The target is a NosD domain-containing protein from Methanoculleus.

Target sequence: MRNNNVTVWTMGLTMSSSGSVIDGNTFTSPDPLEGIGIEFASAAETLIVNNTFADYKLGFFYSGGSAGNNCIYLNSFIDNWDIEQNGADRYNSTEPVPYTYNGQTYSSPLGNYWSTYDGWYAEDANGNGIGDTPYGCDGYPLMGPWNNGEITYLGGE

Starting binder, the first baseline: MKHYFKLTAEYYTDDGLKVKEIRADNDDELSKAIKELTAIGEDSEKKYPEYAGDLKFRIEMYDA

This is the structural model for those sequences.
Amino acid sequence: MRNNNVTVWTMGLTMSSSGSVIDGNTFTSPDPLEGIGIEFASAAETLIVNNTFADYKLGFFYSGGSAGNNCIYLNSFIDNWDIEQNGADRYNSTEPVPYTYNGQTYSSPLGNYWSTYDGWYAEDANGNGIGDTPYGCDGYPLMGPWNNGEITYLGGE
Amino acid sequence: MKHYFKLTAEYYTDDGLKVKEIRADNDDELSKAIKELTAIGEDSEKKYPEYAGDLKFRIEMYDA
């Protein structure tokens, strides 16, 4: 499932599958009171990369319990009421990824952008675009959305 | 691993509530089905705004 706009779908995607790839999609809830971005019914070993999930009641929902070994990174979670995390999944890239941030080039494992990662704990002392403090299971929270090899610079205005 | 999708849309016409299902067996069919059902849903919301938000649209993914 690649490069789709999912904008009128109160259930963006229910996964009852293994070994799939969800890449480059934009999921926007039509109803923030009821919408689910992804439901993990029995999903395993799935790559979820470079997607946007916006305005859901639940960006992610783990209904199947023991979904496992999914790899979830470079996604943007924007203005969702809640986004469930599951410790059986990986919320960062398995390998270092080359990227640019604020005009500089880096290489690191990369997590996801979370709009809710904006409090006093969301510091980036090194200025490398990765927050110093993990966000739940995401050990490499991004300081801005991912865009084609770049972490978007949101600071210093 | 080979996957398929089932897309389900509820929408209104002059003949009342309709349900449309599309099976997609690959990404190209999925993208076409998303565009088709999105257009139907948007037209239904324009013609029948009183039912906007009550209509259920979902995509399901399964192993083949």
């Amino acid at each position: 499932m690649r490069n789709n706009n999912v904008t009128v779908w109160t259930m963006g995607l229910t996964m009852s599958s293994s070994g799939s790839v969800i890449d480059g999609n934009t999921f926007t809830s039509p109803d923030p009171l009821e919408g689910i971005g992804i439901e993990f019914a029995s999903a395993a070993e799935t790559l979820i990369v470079n997607n946007t999930f916006a305005d859901y009641k639940l960006g992610f929902f783990y209904s199947g319990g023991s979904a496992g070994n999914n790899c979830i990174y470079l996604n943007s979670f924007i203005d969702n009421w809640d986004i469930e995390q599951n410790g059986a999944d990986r919320y960062n890239s398995t390998e270092p990824v080359p990227y640019t941030y604020n005009g500089q080039t880096y290489s690191s494992p990369l997590g996801n952008y979370w709009s809710t990662y904006d409090g006093w704990y969301a510091e980036d002392a090194n200025g490398n675009g990765i927050g110093d403090t993990p966000y739940g299971c995401d050990g490499y929270p991004l300081m801005g959305p991912w865009n084609n090899g770049e972490i978007t610079y949101l600071g210093g205005e | 691993m080979k996957h398929y999708f089932k897309l389900t849309a509820e929408y209104y016409t002059d003949d009342g509530l309709k349900v449309k299902e599309i099976r997609a067996d690959n990404d190209d069919e999925l993208s076409k089905a998303i565009k088709e059902l999105t257009a139907i849903g948007e037209d239904s919301e324009k013609k029948y705004p009183e039912y906007a938000g009550d209509l259920k649209f979902r995509i399901e993914m399964y192993d083949a």

All structures and binding outcomes here are computed predictions, not measurements.

## Variant 1

Q: The binder's Leu7 contacts target Trp9, its Ile59 target Val6, Trp9 and Leu13, and its Met61 target Met15, Ser20 and Ile22. What follows from Leu7→Val + Ile59→Ser + Met61→Ser?

A: Predicted affinity is far lower. Both serines, in strand 3, still pair with the target's backbone, but the nonpolar contacts there vanish. Strand pairing alone is probably insufficient.

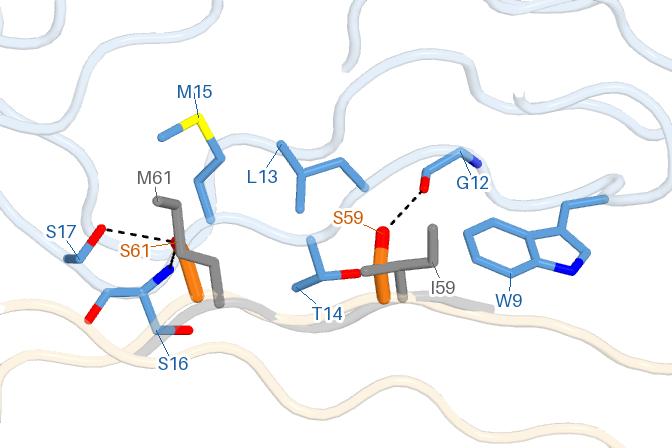
Ile59→Ser and Met61→Ser near target Trp9, Leu13 and Met15, with old side chains gray, new ones orange and target residues blue. These views use one predicted model apiece and draw its polar contacts as dashes; the text follows the consensus of the predictions, so the two can differ.

## Variant 2

Q: In helix 1, Leu30 meets target Met1, Ile34 meets target Asn4, and Glu42 grazes target Val8. How does Leu30→Tyr + Ile34→Leu + Glu42→Val fare?

A: It is far less likely to bind, by the model. No reliable pose emerges, so contacts cannot explain why.

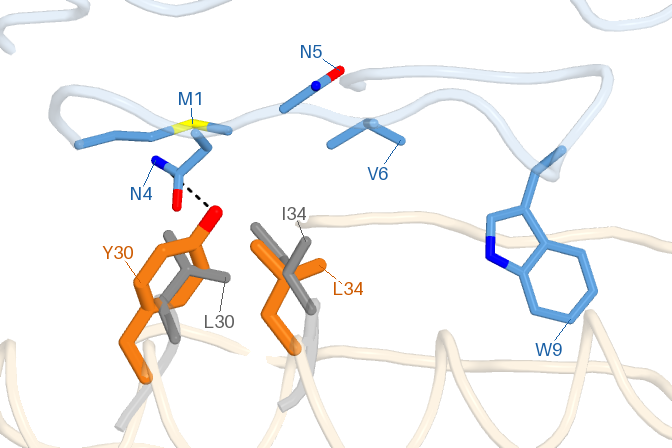
Leu30→Tyr and Ile34→Leu near target Met1, Asn4 and Val6.

## Variant 3

Q: Binder Leu7, Leu30 and Ile59 make nonpolar contacts, while Asp63 hydrogen-bonds to target Ser18's backbone. What about Leu7→Gln + Leu30→Asn + Ile59→Asp + Asp63→Gln?

A: Predicted affinity falls sharply, and the binder's placement is uncertain. Burying Asp59's charge among nonpolar target residues would plausibly be costly.

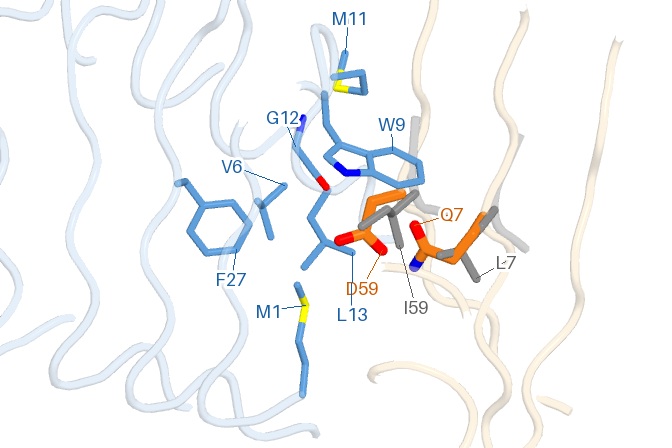
Ile59→Asp and Leu7→Gln, overlaid on the baseline's pose, near target Val6, Trp9 and Leu13.

## Variant 4

Q: Binder Leu30 and Ile34 touch target Met1 and Asn4, while Leu37 and Phe57 touch target Trp9. What does Leu30→Phe + Ile34→Trp + Leu37→Phe + Phe57→Ala do?

A: Predicted affinity is lower. Trp34 reaches target Val6 and Trp9, but Ala57 lacks the old backbone bonds to target Thr10 and Met11, which may outweigh that gain.

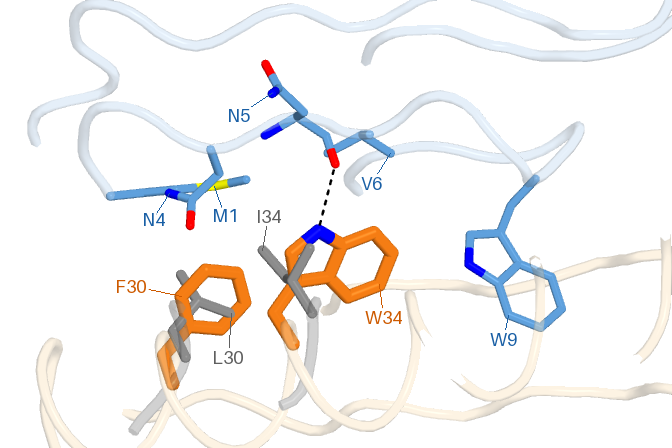
Ile34→Trp and Leu30→Phe near target Met1, Asn4 and Trp9.

## Variant 5

Q: Binder Ile34 rests against target Asn4, Gly53 skims target Asp31, and Met61 reaches target Ile22. Where does Ile34→Thr + Gly53→His + Met61→Lys lead?

A: By the model, binding is much less likely, with no dependable pose. Lysine's charge may suit Met61's partly nonpolar site poorly.

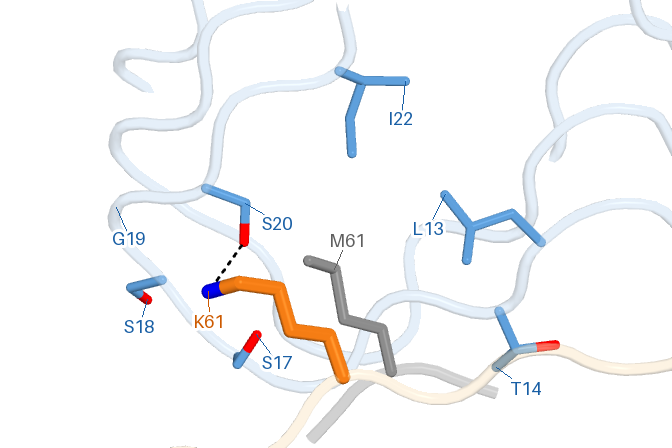
Met61→Lys near target Leu13, Ser20 and Ile22.

## Variant 6

Q: Binder Asp27 hydrogen-bonds to target Met1's backbone, Leu37 touches target Trp9, Leu55 brushes target Thr10, and Met61 reaches target Ser20 and Ile22. What comes of Asp27→Ala + Leu37→Met + Leu55→Phe + Met61→Leu?

A: Predicted affinity is much lower. Phe55 finds target Trp9, but Ala27 and Met37 disengage. Leu61 loses target Ser20 and Ile22, perhaps lacking methionine's flexible reach.

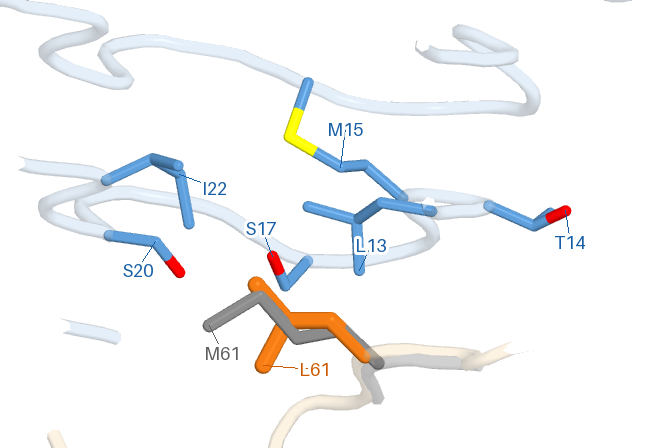
Met61→Leu near target Met15, Ser17 and Ile22.

## Variant 7

Q: Binder Leu37 and Ile59 both contact target Trp9, and Glu60 grazes target Thr14. What happens with Leu37→Ile + Ile59→Tyr + Glu60→Asp?

A: This variant is far less likely to bind, by the model, and has no trustworthy pose. Tyrosine may be too bulky for Ile59's niche, though that edit is not tested alone.

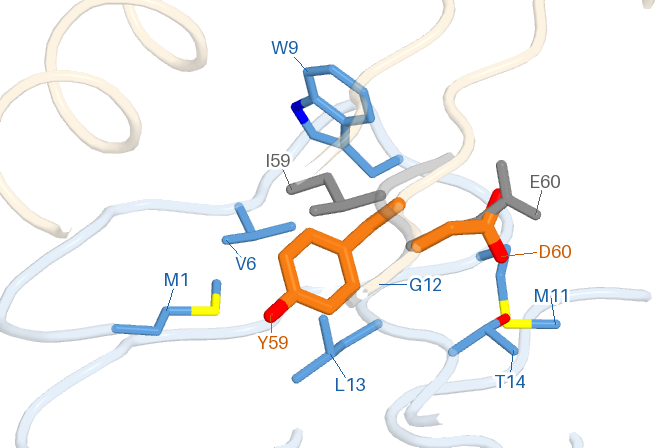
Ile59→Tyr and Glu60→Asp, overlaid on the baseline's pose, near target Trp9, Leu13 and Thr14.

## Variant 8

Q: Binder Phe5, Arg58 and Tyr62 lie against target Met1, Met11 and Ser16, respectively. How does Phe5→Trp + Arg58→His + Tyr62→Arg compare?

A: Predicted affinity drops. Trp5 adds target Ile22 and His58 hydrogen-bonds to target Thr14, but Arg62 leaves target Ser16. Lost bonds to the backbone of target Thr10 and Ser18 may offset the additions.

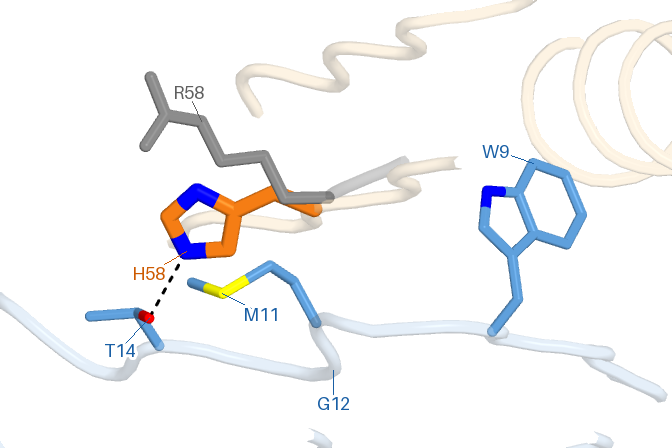
Arg58→His near target Met11 and Thr14.

## Variant 9

Q: The binder's Met1 skims target Ser18 and Gly19, Gly41 in helix 1 has no lasting partner, and Tyr62 touches target Ser16. What does Met1→Ser + Gly41→Ile + Tyr62→Leu bring?

A: Predicted affinity is higher, and all three edits enter the baseline. Ile41 settles against target Val8 and Trp9, while Ser1 and Leu62 contribute little contact. Covering that nonpolar patch is a likely reason, though no variant isolates it.

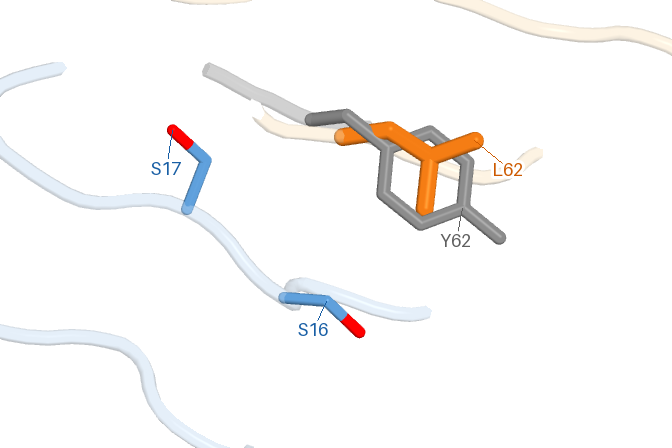
Tyr62→Leu near target Ser16 and Ser17.

## Variant 10

Q: Binder Asp27 now forms a salt bridge with target Arg2, Leu37 and Ile41 touch target Trp9, and Arg58 touches target Met11. What about Asp27→Asn + Leu37→Tyr + Ile41→Lys + Arg58→Ser?

A: The model makes binding far less likely. Asn27 hydrogen-bonds but cannot form the salt bridge, Lys41 loses target Trp9, and Ser58 hardly reaches target Met11. Thinner nonpolar packing probably contributes.

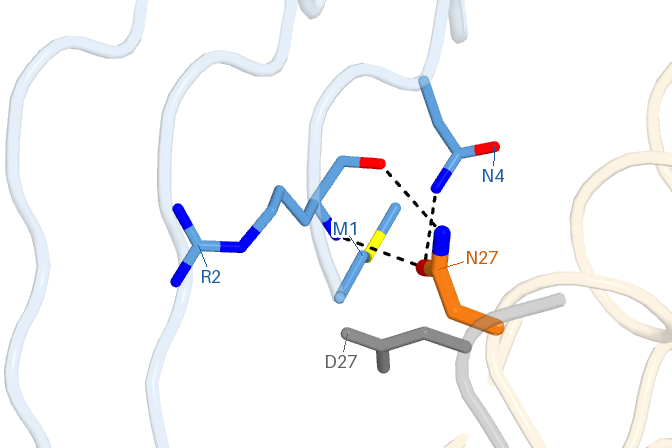
Asp27→Asn near target Met1, Arg2 and Asn4.

## Variant 11

Q: Binder Asp27, Ile34 and Glu42 engage target Arg2, Asn4 and Val8, respectively, while loop residue Tyr48 has no regular partner. What results from Asp27→Glu + Ile34→Val + Glu42→Thr + Tyr48→Asn?

A: Predicted affinity is far lower. Val34 keeps target Asn4, but Glu27 lacks the salt bridge, Thr42 only brushes target Val8, and binder Leu7 leaves target Trp9. These modest changes do not clearly explain so large a drop.

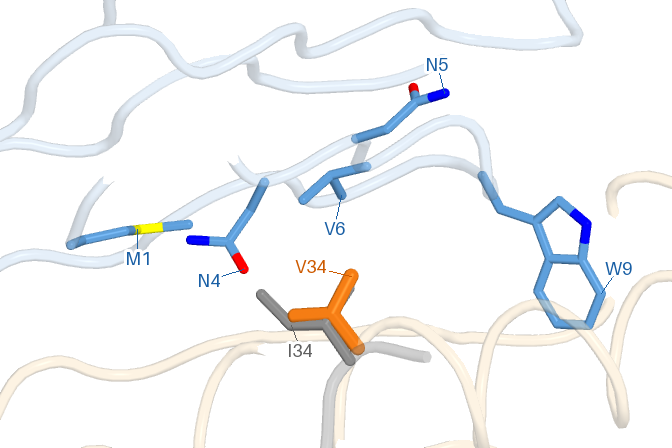
Ile34→Val near target Asn4, Val6 and Trp9.

## Variant 12

Q: Binder Lys18 and Val19, in strand 2, make no sustained target contact. Leu30 touches target Met1, and loop residue Phe57 contacts target Trp9 and pairs with target Met11's backbone. How does Lys18→Glu + Val19→Glu + Leu30→Gly + Phe57→Asn fare?

A: It is more likely to bind, by the model, and all four edits join the baseline. Asn57 keeps its predecessor's contacts and adds hydrogen bonds to the backbone of target Val8 and Thr10. The other three stay clear of the target. Asparagine's small amide may suit this loop's exposed backbone, although credit cannot go to one edit.

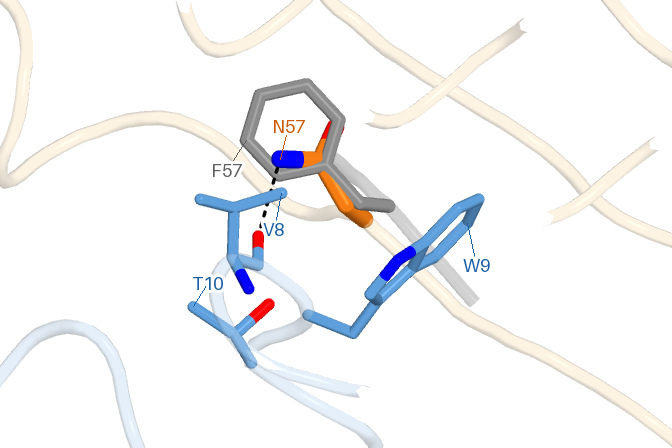
Phe57→Asn near target Val8, Trp9 and Thr10.

## Variant 13

Q: Binder Ile34 meets target Asn4, Asn57 bonds to target Val8's backbone, and Glu45 and Leu62 graze target Val8 and Ser16, respectively. What follows from Ile34→Phe + Glu45→Asp + Asn57→His + Leu62→Phe?

A: Predicted affinity is much lower, and no convincing pose remains. Histidine may not reproduce asparagine's bonding geometry, but the cause is unresolved.

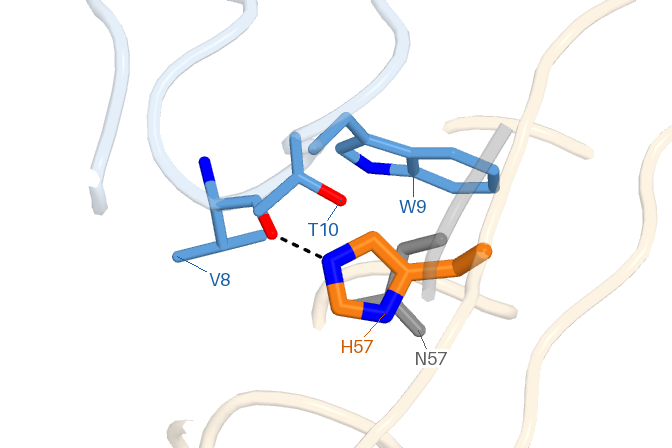
Asn57→His near target Val8, Trp9 and Thr10.

## Variant 14

Q: Binder His3 brushes target Ser17 and Ser20, Phe5 rests against target Met1, and Glu45 skims target Val8. What does His3→Phe + Phe5→Arg + Glu45→Trp do?

A: Binding becomes far less likely, by the model. Trp45 gains target Val8 and Pro30, but Arg5 scarcely meets target Met1, and binder Met61 loses target Ser17 and Ser20. Charge in place of a nonpolar ring may unsettle this end.

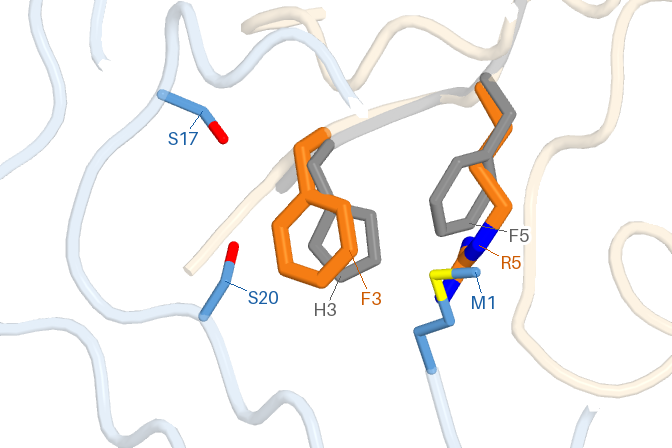
His3→Phe and Phe5→Arg near target Met1, Ser17 and Ser20.

## Variant 15

Q: Binder Ile34 contacts target Asn4, Glu42 grazes target Thr7 and Val8, and Ile59 nestles against target Val6, Trp9 and Leu13. What happens with Ile34→Leu + Glu42→Leu + Ile59→Leu?

A: Predicted affinity falls steeply, and the binder shifts. Leu34 and Leu42 add packing, but Leu59 moves to target Met11 and Ile36 and loses its backbone pairing. Isoleucine's branching near the backbone favors strands, so shape may matter as much as hydrophobicity.

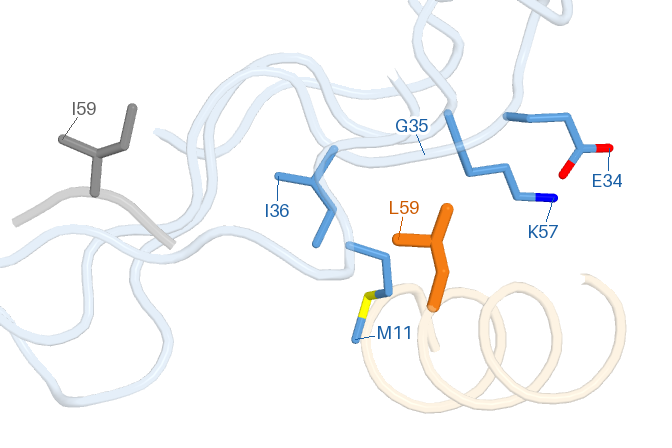
Ile59→Leu near target Met11 and Ile36, with the baseline binder overlaid on the variant's pose.

## Variant 16

Q: Binder Ser1 hydrogen-bonds to target Ser18's backbone, Glu19 has no stable partner, and Ser31 hydrogen-bonds to target Asn4. What comes of Ser1→Met + Glu19→Thr + Ser31→Asn?

A: Predicted affinity is far lower. Asn31 keeps target Asn4 and adds a bond to target Arg2's backbone, while binder Met1 loses the bond to target Ser18. That trade hardly explains the size of the fall.

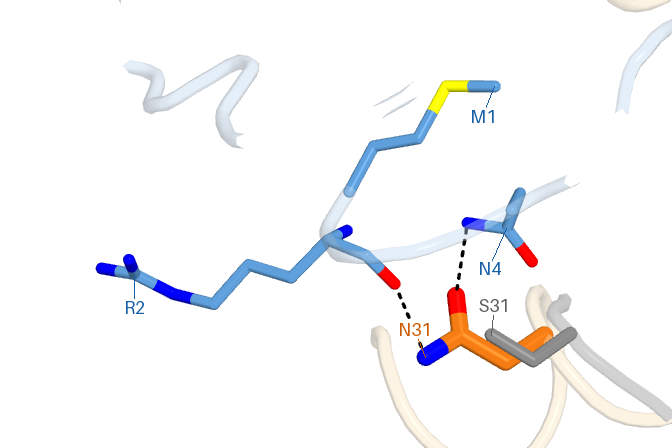
Ser31→Asn near target Met1, Arg2 and Asn4.

## What the predictions favor

The best design is variant 12, which carries Met1→Ser + Lys18→Glu + Val19→Glu + Leu30→Gly + Gly41→Ile + Phe57→Asn + Tyr62→Leu. Its predicted affinity is far higher than the starting binder's, and its interface is modelled with confidence.

Final binder: SKHYFKLTAEYYTDDGLEEKEIRADNDDEGSKAIKELTAIIEDSEKKYPEYAGDLKNRIEMLDA

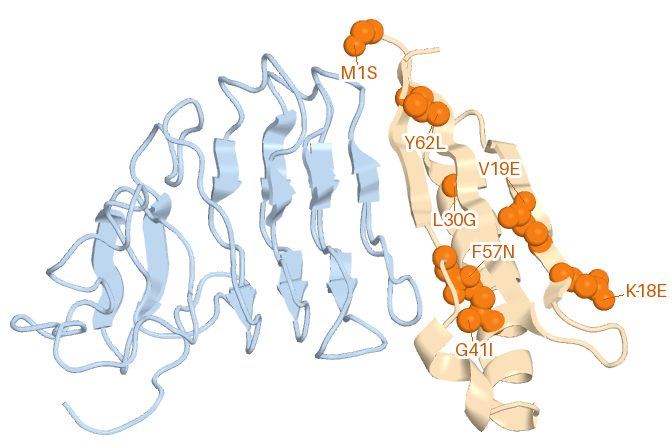
The final complex, with the target pale blue, the binder pale orange and side chains that differ from the start as orange spheres.

Because edits always come in groups, each single-position preference is an inference. The predictions favor a binder strand paired with the target's backbone from Met11 to Ser16, with branched, nonpolar Ile59 against target Val6, Trp9 and Leu13, and flexible Met61 reaching target Ile22. Just before that strand, small, polar Asn57 bonds to the target loop's backbone.

They also favor nonpolar cover for target Trp9 from binder Leu7, Leu37 and Ile41, and for target Met1 from binder Phe5. Along the helix, Asp27 and Ser31 supply hydrogen bonds to target Met1 and Asn4, and Ile34 lies against the latter. Binder position 30 can do without a side chain.

Avoid placing charge on the nonpolar patches, giving up backbone pairing for extra bulk, or assuming that similar residues are interchangeable. Every variant that replaces the binder's Ile34, Ile59 or Met61 has lower predicted affinity.